A minibinder against Caspase recruitment domain-containing protein 8 isoform X5 from Silurus asotus

Target sequence: MFIYLSAADFVDKHRDILIQKVSSVMEIADGLLSKEMINDELYSTIRAAATSPEKMRILYTNCLTFRAVKEEYYTILKKKNPHLVDKLENGSSNA

Starting binder: MKKKKKEEKEEKLLLILLNRANIFVFLGNRKIDYDEEDVENGFKSLDGYSAEEVKSVFNKVLEEFKKKYGKDEKLFEKFKSYGERVIELKAQ

Structure prediction before any mutation:
């Protein structure tokens, strides 16, 4: 038996942990902007937010309701935060 | 006093719906369809807003969208239909 979460399911399942632990939120926003998945207004709003968790909540509310955007977000997370992604993918089966 | 908090709530809703309009441009450019799960997630993400609030702000966003993308009738109708479905779910 193999258990694989889709990229979208992964980022939804681990929403709270990702909001709290991801600090390089503007790197994610840069990637989404370059893919035209967020506009300049949202990008500026994210930049202006005072804390990383606030920036992450803005992402989840404003663009991370669409599967296509969640997939790109996962790709960026895996590239920029590989240890966190690996821990969450493996930790679900091992404490 | 309460008026300022209401204006901030509306500004947040406007930002949300403007960016969803942008995502529809992205989807259209790549020929990616949205599905029922996207509609349901869109509805649930607006839990703090009434159907009336969402409809009011969506109509403003749709008017701006028409100015920029109205020549692309297929794109316009997809975004309009998405918003109408989200509003219908809120009104239940």
């Amino acid at each position: 038996m193999f258990i694989y979460l889709s990229a979208a399911d992964f980022v939804d399942k681990h929403r709270d942990i990702l909001i709290q632990k991801v600090s390089s939120v503007m790197e994610i926003a840069d990637g989404l902007l370059s893919k035209e998945m967020i506009n300049d207004e949202l990008y500026s709003t994210i930049r202006a937010a005072a804390t990383s968790p606030e920036k992450m909540r803005i992402l989840y509310t404003n663009c991370l309701t669409f599967r296509a955007v969640k997939e790109e977000y996962y790709t960026i997370l895996k590239k920029k935060n590989p240890h966190l992604v690996d821990k969450l993918e493996n930790g679900s089966s091992n404490a | 006093m309460k008026k300022k908090k209401k204006e901030e709530k509306e500004e947040k809703l406007l930002l949300i719906l403007l960016n969803r309009a942008n995502i529809f441009v992205f989807l259209g450019n790549r020929k990616i369809d949205y599905d029922e799960e996207d509609v349901e997630n869109g509805f649930k993400s607006l839990d703090g807003y009434s159907a009336e609030e969402v409809k009011s702000v969506f109509n403003k966003v749709l008017e701006e969208f028409k100015k920029k993308y109205g020549k692309d009738e297929k794109l316009f109708e997809k975004f309009k239909s998405y918003g109408e479905r989200v509003i219908e779910l809120k009104a239940q």

All structures and outcomes described here are predictions from a structural model, and none has been verified by measurement.

Variant 1. Against the starting design, L15->R/F24->L/S45->D is predicted to give a poorer binder. L15, on the binder's first helix, lies across target E41, L42 and T45, whereas arginine keeps only L42. Binder L24 still meets target F66, and D45 moves closer to target T65. The lost nonpolar coverage at position 15 is a plausible cost, though it is not tested alone.

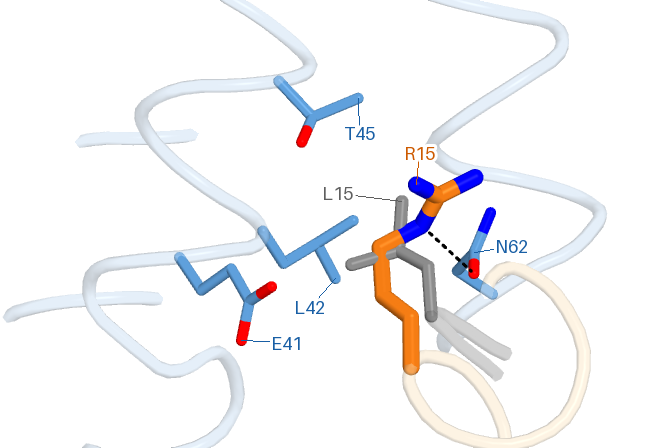
L15->R beside target E41, L42 and T45, with the old side chain in gray, the new one in orange and target residues in blue. Throughout, dashed lines are the polar contacts of just the one model drawn; a bond that most other predictions lack is treated as absent in the text.

Variant 2. With R20->M/R30->L, predicted affinity is sharply down. Methionine rests against target F66 as binder R20 does, and L30 gives up only a glancing contact with target K35. Two positive charges disappear from the first helix, but the contacts do not explain so large a drop.

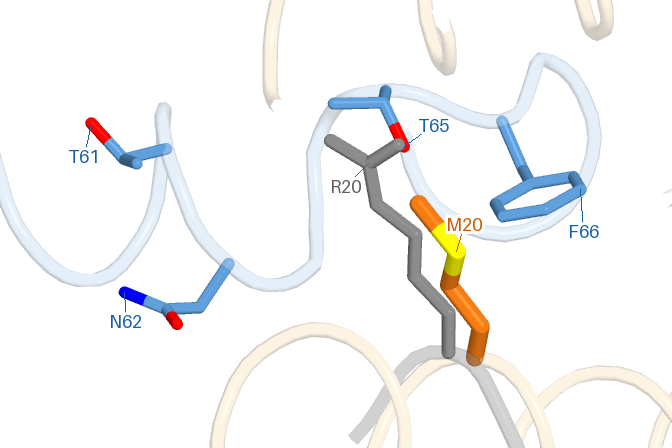
R20->M with target T61, N62, T65 and F66.

Variant 3. Introducing I16->Q/N22->Q brings a large improvement in predicted binding. Binder Q22 keeps the asparagine's hydrogen bond to the backbone of target E36 and adds side-chain contact with E36 and I38. Its extra methylene probably lets it lie along this target loop while the amide stays bonded. Binder position 16 only grazes target T61 and N62 with either residue. Both substitutions are carried forward in what becomes the best design so far.

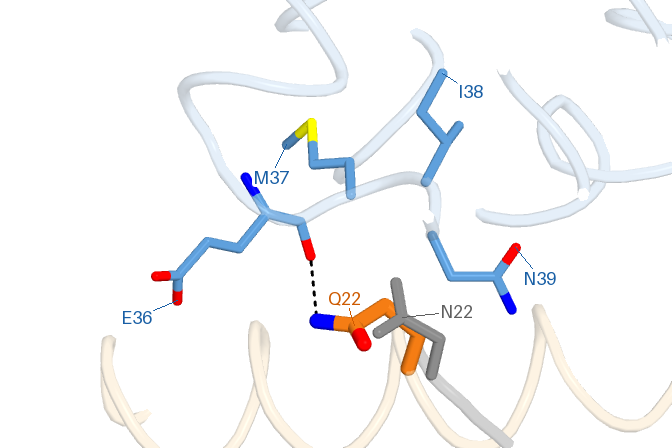
N22->Q along the target loop from E36 to N39.

Variant 4. Against the best design so far, N41->Q/Y82->E is expected to make a much poorer binder. Before the change, N41 on the binder's second helix touches target T65, and Y82 on its fourth helix touches target F66. The variant cannot be placed reliably, so its contacts are unknown. Putting a charge where one aromatic ring meets another is a possible cause.

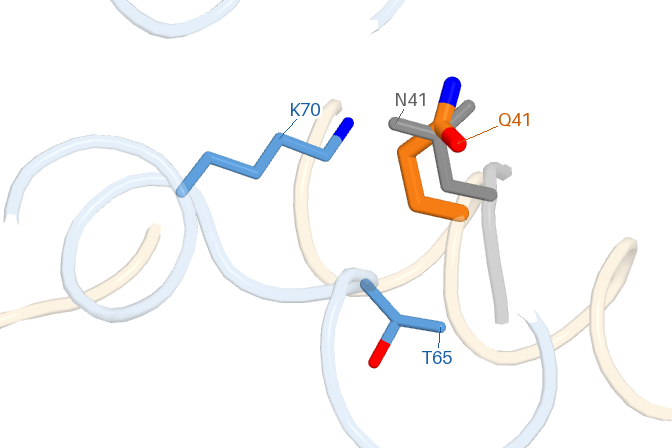
N41->Q near target T65 and K70.

Variant 5. For L15->N/E37->H, computed affinity falls steeply. Binder H37 removes a negative charge from near target D9 and D12 and touches target R67, which looks helpful. However, the small, polar N15 loses the leucine's hold on target E41, L42 and T45, and binder N41 leaves target T65. The vacated leucine site probably outweighs any electrostatic relief.

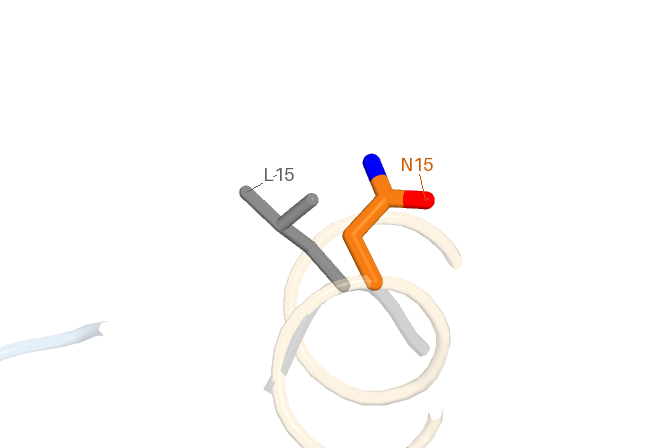
L15->N, with the earlier binder laid onto the new pose and no target residue close enough to draw.

Variant 6. Making L27->I/S45->L produces a large decline in predicted binding. Binder position 27 trades a faint contact with target A68 for a firmer one with F66, while position 45 still only skims target T61 and T65. Several contacts form around target T65 to A68, but binder L15 loses target L42 and T45, and binder N19 loses L42. Gains at one end of the interface seem to come at the expense of the other.

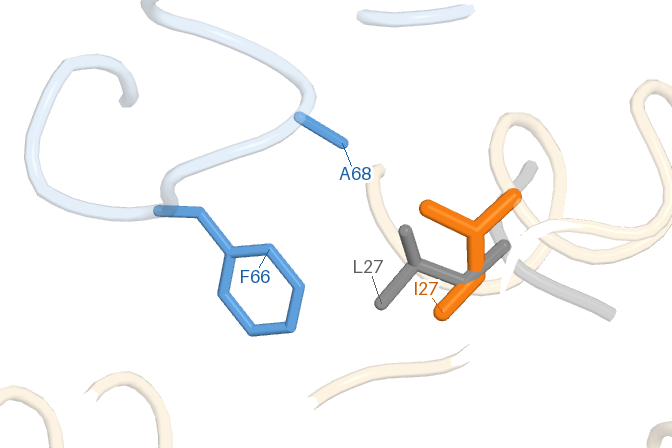
L27->I beside target F66 and A68.

Variant 7. Relative to the best design so far, Q16->H/Q22->N/E37->D is predicted to bind far less well. Binder H16 gains a hydrogen bond to target N62, and D37 sheds the close approach to target D9 and D12 while just reaching R67. The shorter N22 loses the bond to the target E36 backbone and only brushes the loop. This fits the idea that glutamine's reach matters here, although three residues change at once.

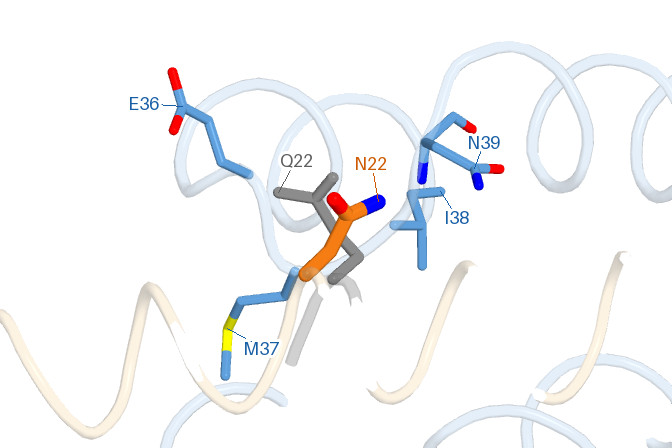
Q22->N with target E36, M37, I38 and N39.

Variant 8. With N41->L/Y82->M, modelled affinity is far lower. Nonpolar side chains replace the binder residues that touch target T65 and F66, and no dependable binding arrangement emerges. As in variant 4, the two positions change together, so it is unclear whether the asparagine, the tyrosine or both are needed. Hydrophobicity alone does not appear to replace them.

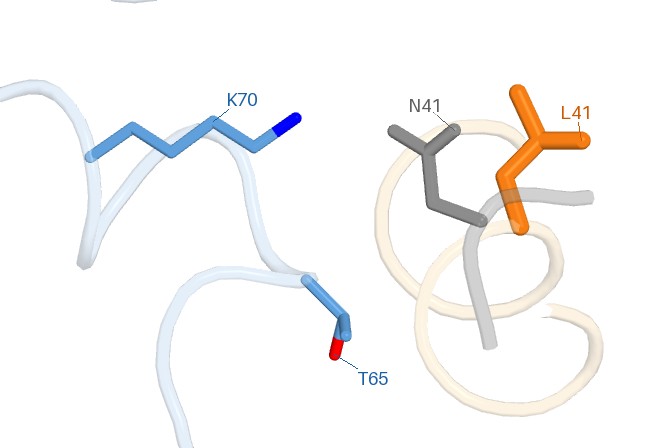
N41->L near target T65 and K70, with the variant laid onto the earlier design's pose.

Variant 9. Introducing R20->S/F24->Y/L27->F leads to a steep loss of predicted binding. Binder F27 sits more firmly on target A68, and Q16 engages target T61 and N62. S20 still touches target F66 but offers far less surface than arginine, and Y24 loses the phenylalanine's contact with that ring. Thinner coverage of F66 is a reasonable explanation.

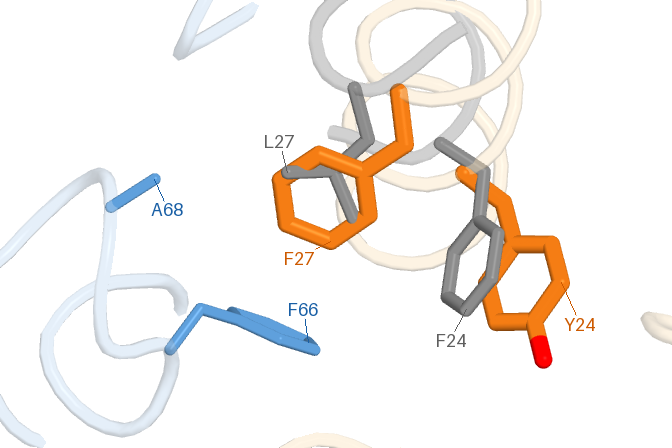
L27->F and F24->Y beside target F66 and A68.

Variant 10. Compared with the best design so far, E37->N/D38->H is expected to be a much weaker binder. N37 removes the charge that faces target D9 and D12, while H38 replaces an aspartate that lies against target F66 and hydrogen bonds to the R67 backbone. The model finds no trustworthy placement for this variant. Histidine may be unable to reproduce that compact bond, which makes binder position 38 the main suspect.

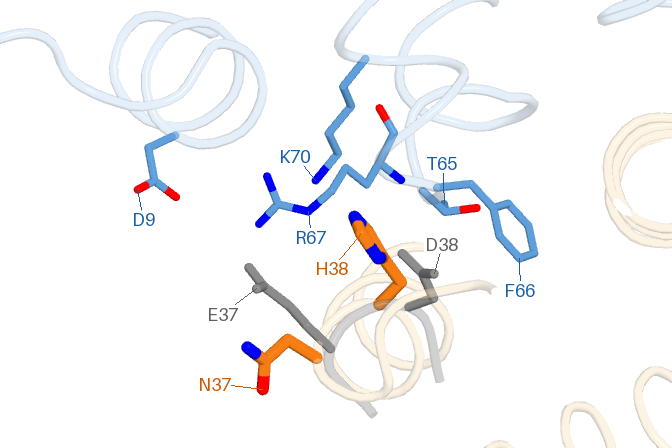
D38->H and E37->N with target D9, F66 and R67.

Variant 11. For R20->F/E37->D/F43->K, predicted affinity is up. Binder F20 replaces arginine against target F66, giving the target's ring an aromatic partner. The shorter D37 forms a salt bridge with target R67 in place of the glutamate's unfavorable approach to D9 and D12. Binder position 43 has no lasting target contact with either residue. Credit cannot be divided, and D37 also appears in the much weaker variant 7, but all three substitutions are carried forward into the new best design so far.

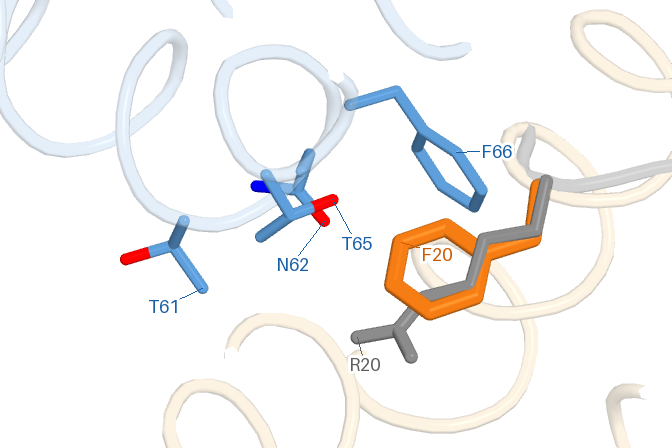
R20->F with target T61, N62, T65 and F66.

Variant 12. Making L15->V/N19->M/G42->L causes a large fall in predicted binding. Binder N19 normally hydrogen bonds to the backbone of target M37 and N39 while touching I38 and L42, and methionine has no amide to make those bonds. Valine shortens the side chain facing target E41, L42 and T45, and leucine adds bulk where binder G42 passes near target T65. Any of these could matter, and the modelled complex is too uncertain to distinguish them.

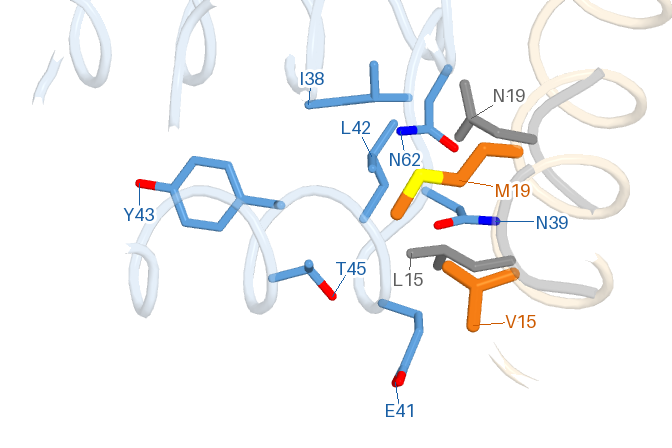
N19->M and L15->V near target I38, N39, L42 and T45, with the variant laid onto the earlier design's pose.

Variant 13. Against the best design so far, Q16->I/F20->Y/K44->E is predicted to give a poorer binder. In that design, binder Q16 hydrogen bonds to the target T61 backbone and touches N62, whereas isoleucine simply rests on T61. Binder Y20 keeps the contact with target F66, and position 44 stays clear of the target. The missing hydrogen bond is the most visible cost.

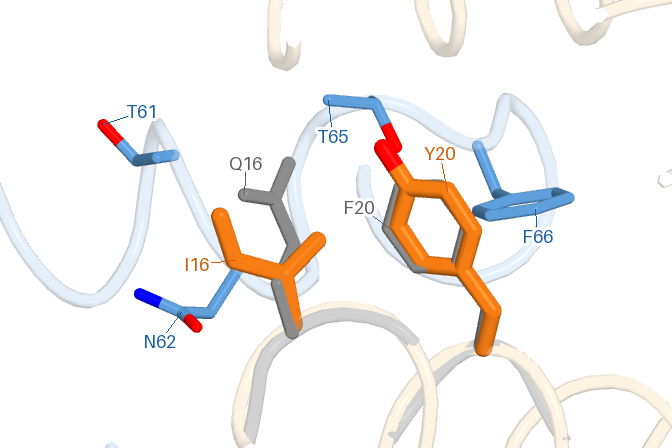
F20->Y and Q16->I with target T61, N62, T65 and F66.

Variant 14. With I23->E/D35->S/D37->N, computed affinity is about level. Binder E23 keeps the isoleucine's contacts with target C63, F66 and V69, and adds hydrogen bonds to T65 and to the backbone of L64 and T65. Meanwhile, binder positions 35 and 37 lose their salt bridges with target R67, F20 leaves target F66, and N41 leaves target T65. Gains and losses may roughly cancel, and the substitutions are not kept.

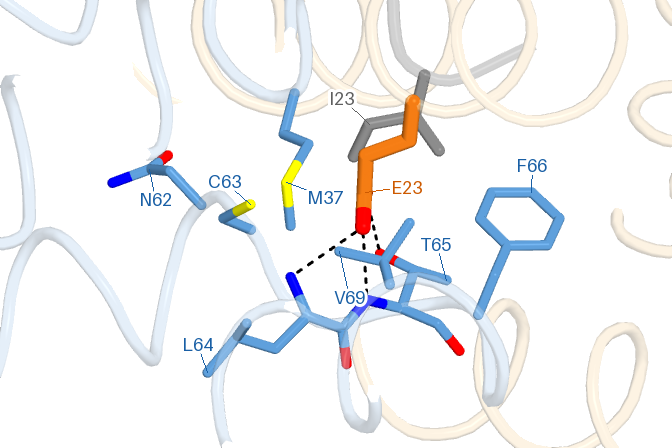
I23->E among target C63, L64, T65, F66 and V69.

Variant 15. Introducing F20->L/D35->L gives a large decline in predicted binding. L20 loses the phenylalanine's contact with target F66, and L35, in a binder loop, cannot form the salt bridge with target R67. The binder shifts, taking L15 off target L42 and T45 and breaking the bond from N19 to the target M37 backbone. Variant 14 gives up both local contacts without a net cost, so the wider displacement and the lack of compensating bonds probably matter.

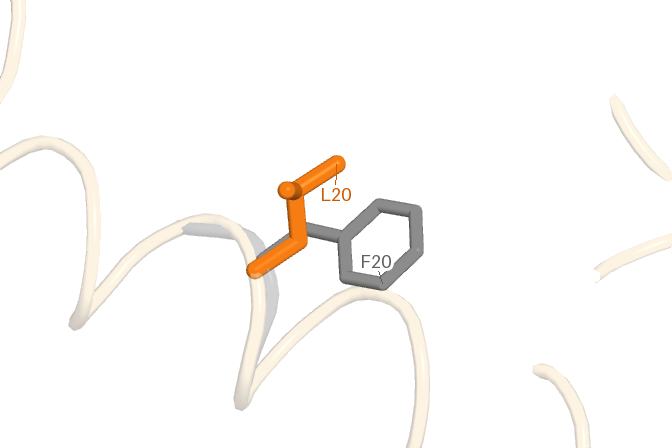
F20->L, with the earlier binder laid onto the new pose and no target residue close enough to draw.

Variant 16. Next to the best design so far, L18->D/Q22->D/F26->L is expected to be a far poorer binder. Binder L26 spreads across target E36 to N39, where phenylalanine touches only M37. D18 loses a slight contact with target N39, and D22 bonds to N39 but gives up the E36 backbone. Binder L15 also slips off target L42 and T45. Aspartate cannot donate the hydrogen bond that glutamine does, and the added acids may be unwelcome near target E36 and E41.

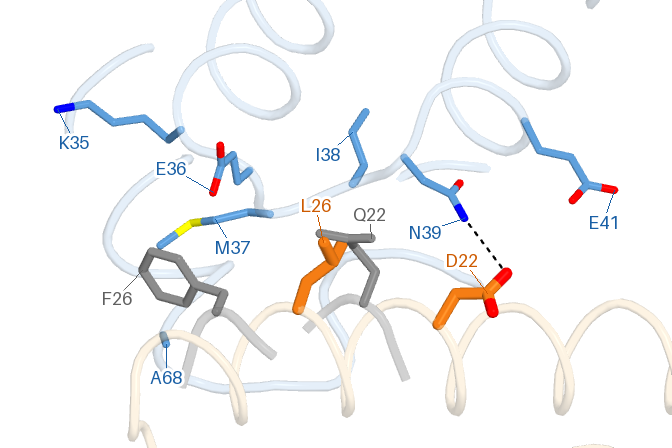
F26->L and Q22->D along the target loop from E36 to N39.

Variant 17. For L15->V/I23->L, predicted affinity drops heavily. Binder V15 still meets target E41 and L42 but no longer reaches T45. L23 retains target C63, F66 and V69 and adds M37. Both substitutions are conservative, so the size of the drop suggests that exact shape matters, with the shortened side chain at position 15 the more visible defect.

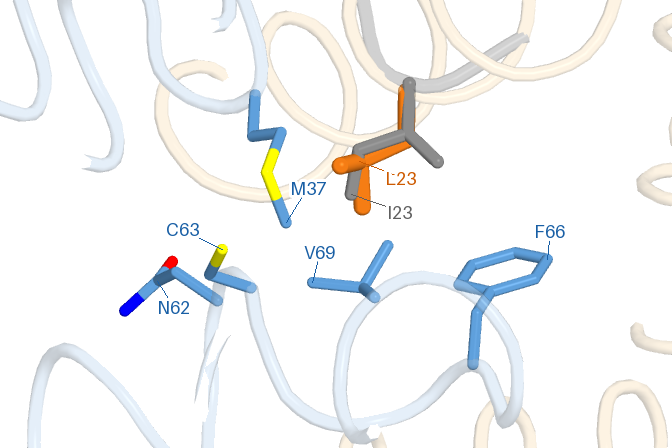
I23->L among target M37, C63, F66 and V69.

Variant 18. Making Q16->I/N19->Q/F26->M results in a decline in predicted binding. Binder Q19 preserves the backbone bonds to target M37 and N39, and M26 adds target E36 to its contact with M37. I16 loses the bond to the target T61 backbone, and binder I23 leaves target C63. New bonds from binder R30 and N41 do not make up the difference. As in variant 13, the result is consistent with a preference for glutamine over isoleucine at position 16.

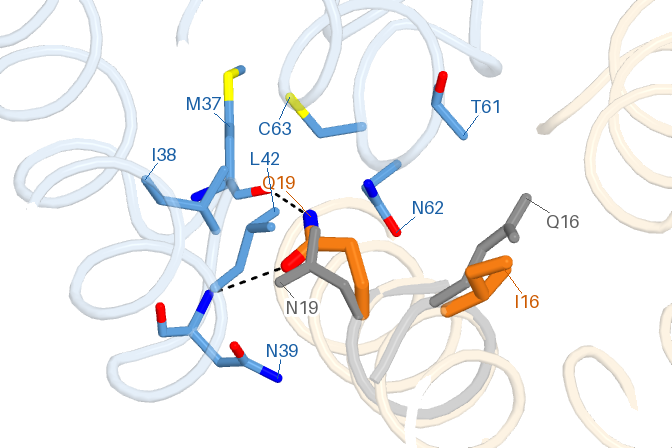
N19->Q and Q16->I with target M37, N39, T61 and N62.

Variant 19. Against the best design so far, L15->Y/F24->Y is predicted to make a much poorer binder. Binder Y15 touches target E41 and bonds to N39 through its own backbone, but leaves L42 and T45. Y24 stays on target F66. Other polar contacts appear, while binder Q22 loses its side-chain contact with target I38 and I23 loses target C63. Tyrosine seems a poor fit for the surface that leucine covers.

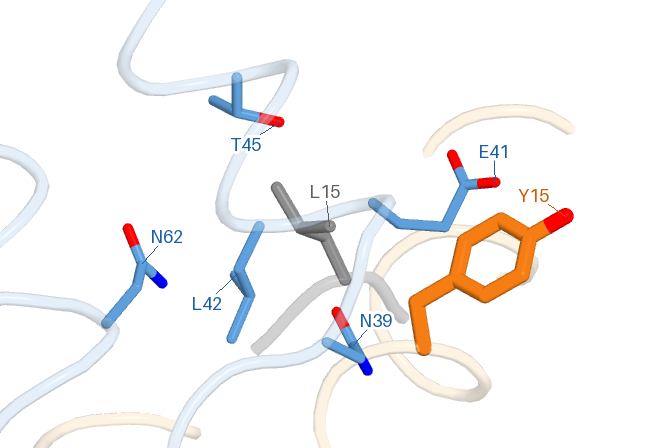
L15->Y with target N39, E41, L42 and T45.

The best design overall is variant 11, which carries I16->Q/R20->F/N22->Q/E37->D/F43->K. It is predicted to bind far better than the starting design, and its interface is modelled with confidence.

Final binder: MKKKKKEEKEEKLLLQLLNFAQIFVFLGNRKIDYDEDDVENGKKSLDGYSAEEVKSVFNKVLEEFKKKYGKDEKLFEKFKSYGERVIELKAQ

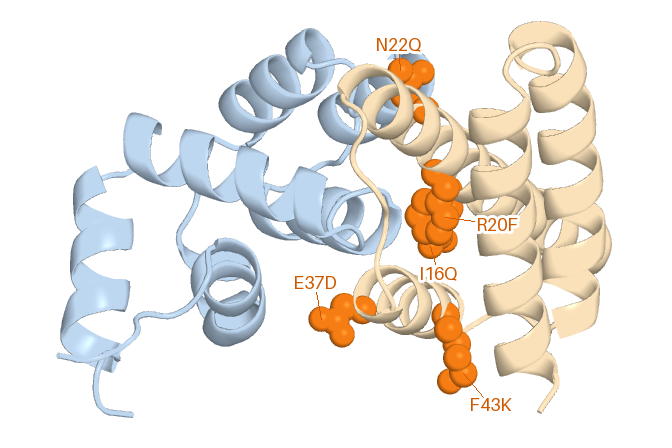
The final complex, with the target in pale blue, the binder in pale orange and the side chains that differ from the start as orange spheres.

The predictions favor a binder whose first helix spans from target L42 and T45 to F66. At one end, they favor leucine at binder position 15, since every variant with a smaller, larger or polar replacement fares worse. Along the target's E36 to N39 loop, they favor neutral amides that can bond to backbone, namely binder N19 and the longer Q22, with F26 against target M37. Binder Q16 plays a similar role at target T61 and N62.

At the other end, the predictions favor surrounding target F66 with binder F20, I23, F24 and Y82. Position 23 may also accept a glutamate that hydrogen bonds to the target. Short acidic residues at binder positions 35 and 37 suit target R67, although these salt bridges appear exchangeable for other contacts. Binder D38, bonded to the R67 backbone, and N41, against target T65, are best left in place.

The modelled results argue against shortening binder position 22, replacing N41 and Y82 together, or adding contacts that pull L15 away from target L42 and T45. Because every variant combines substitutions, these preferences are inferences from recurring patterns, and no single residue's contribution is established.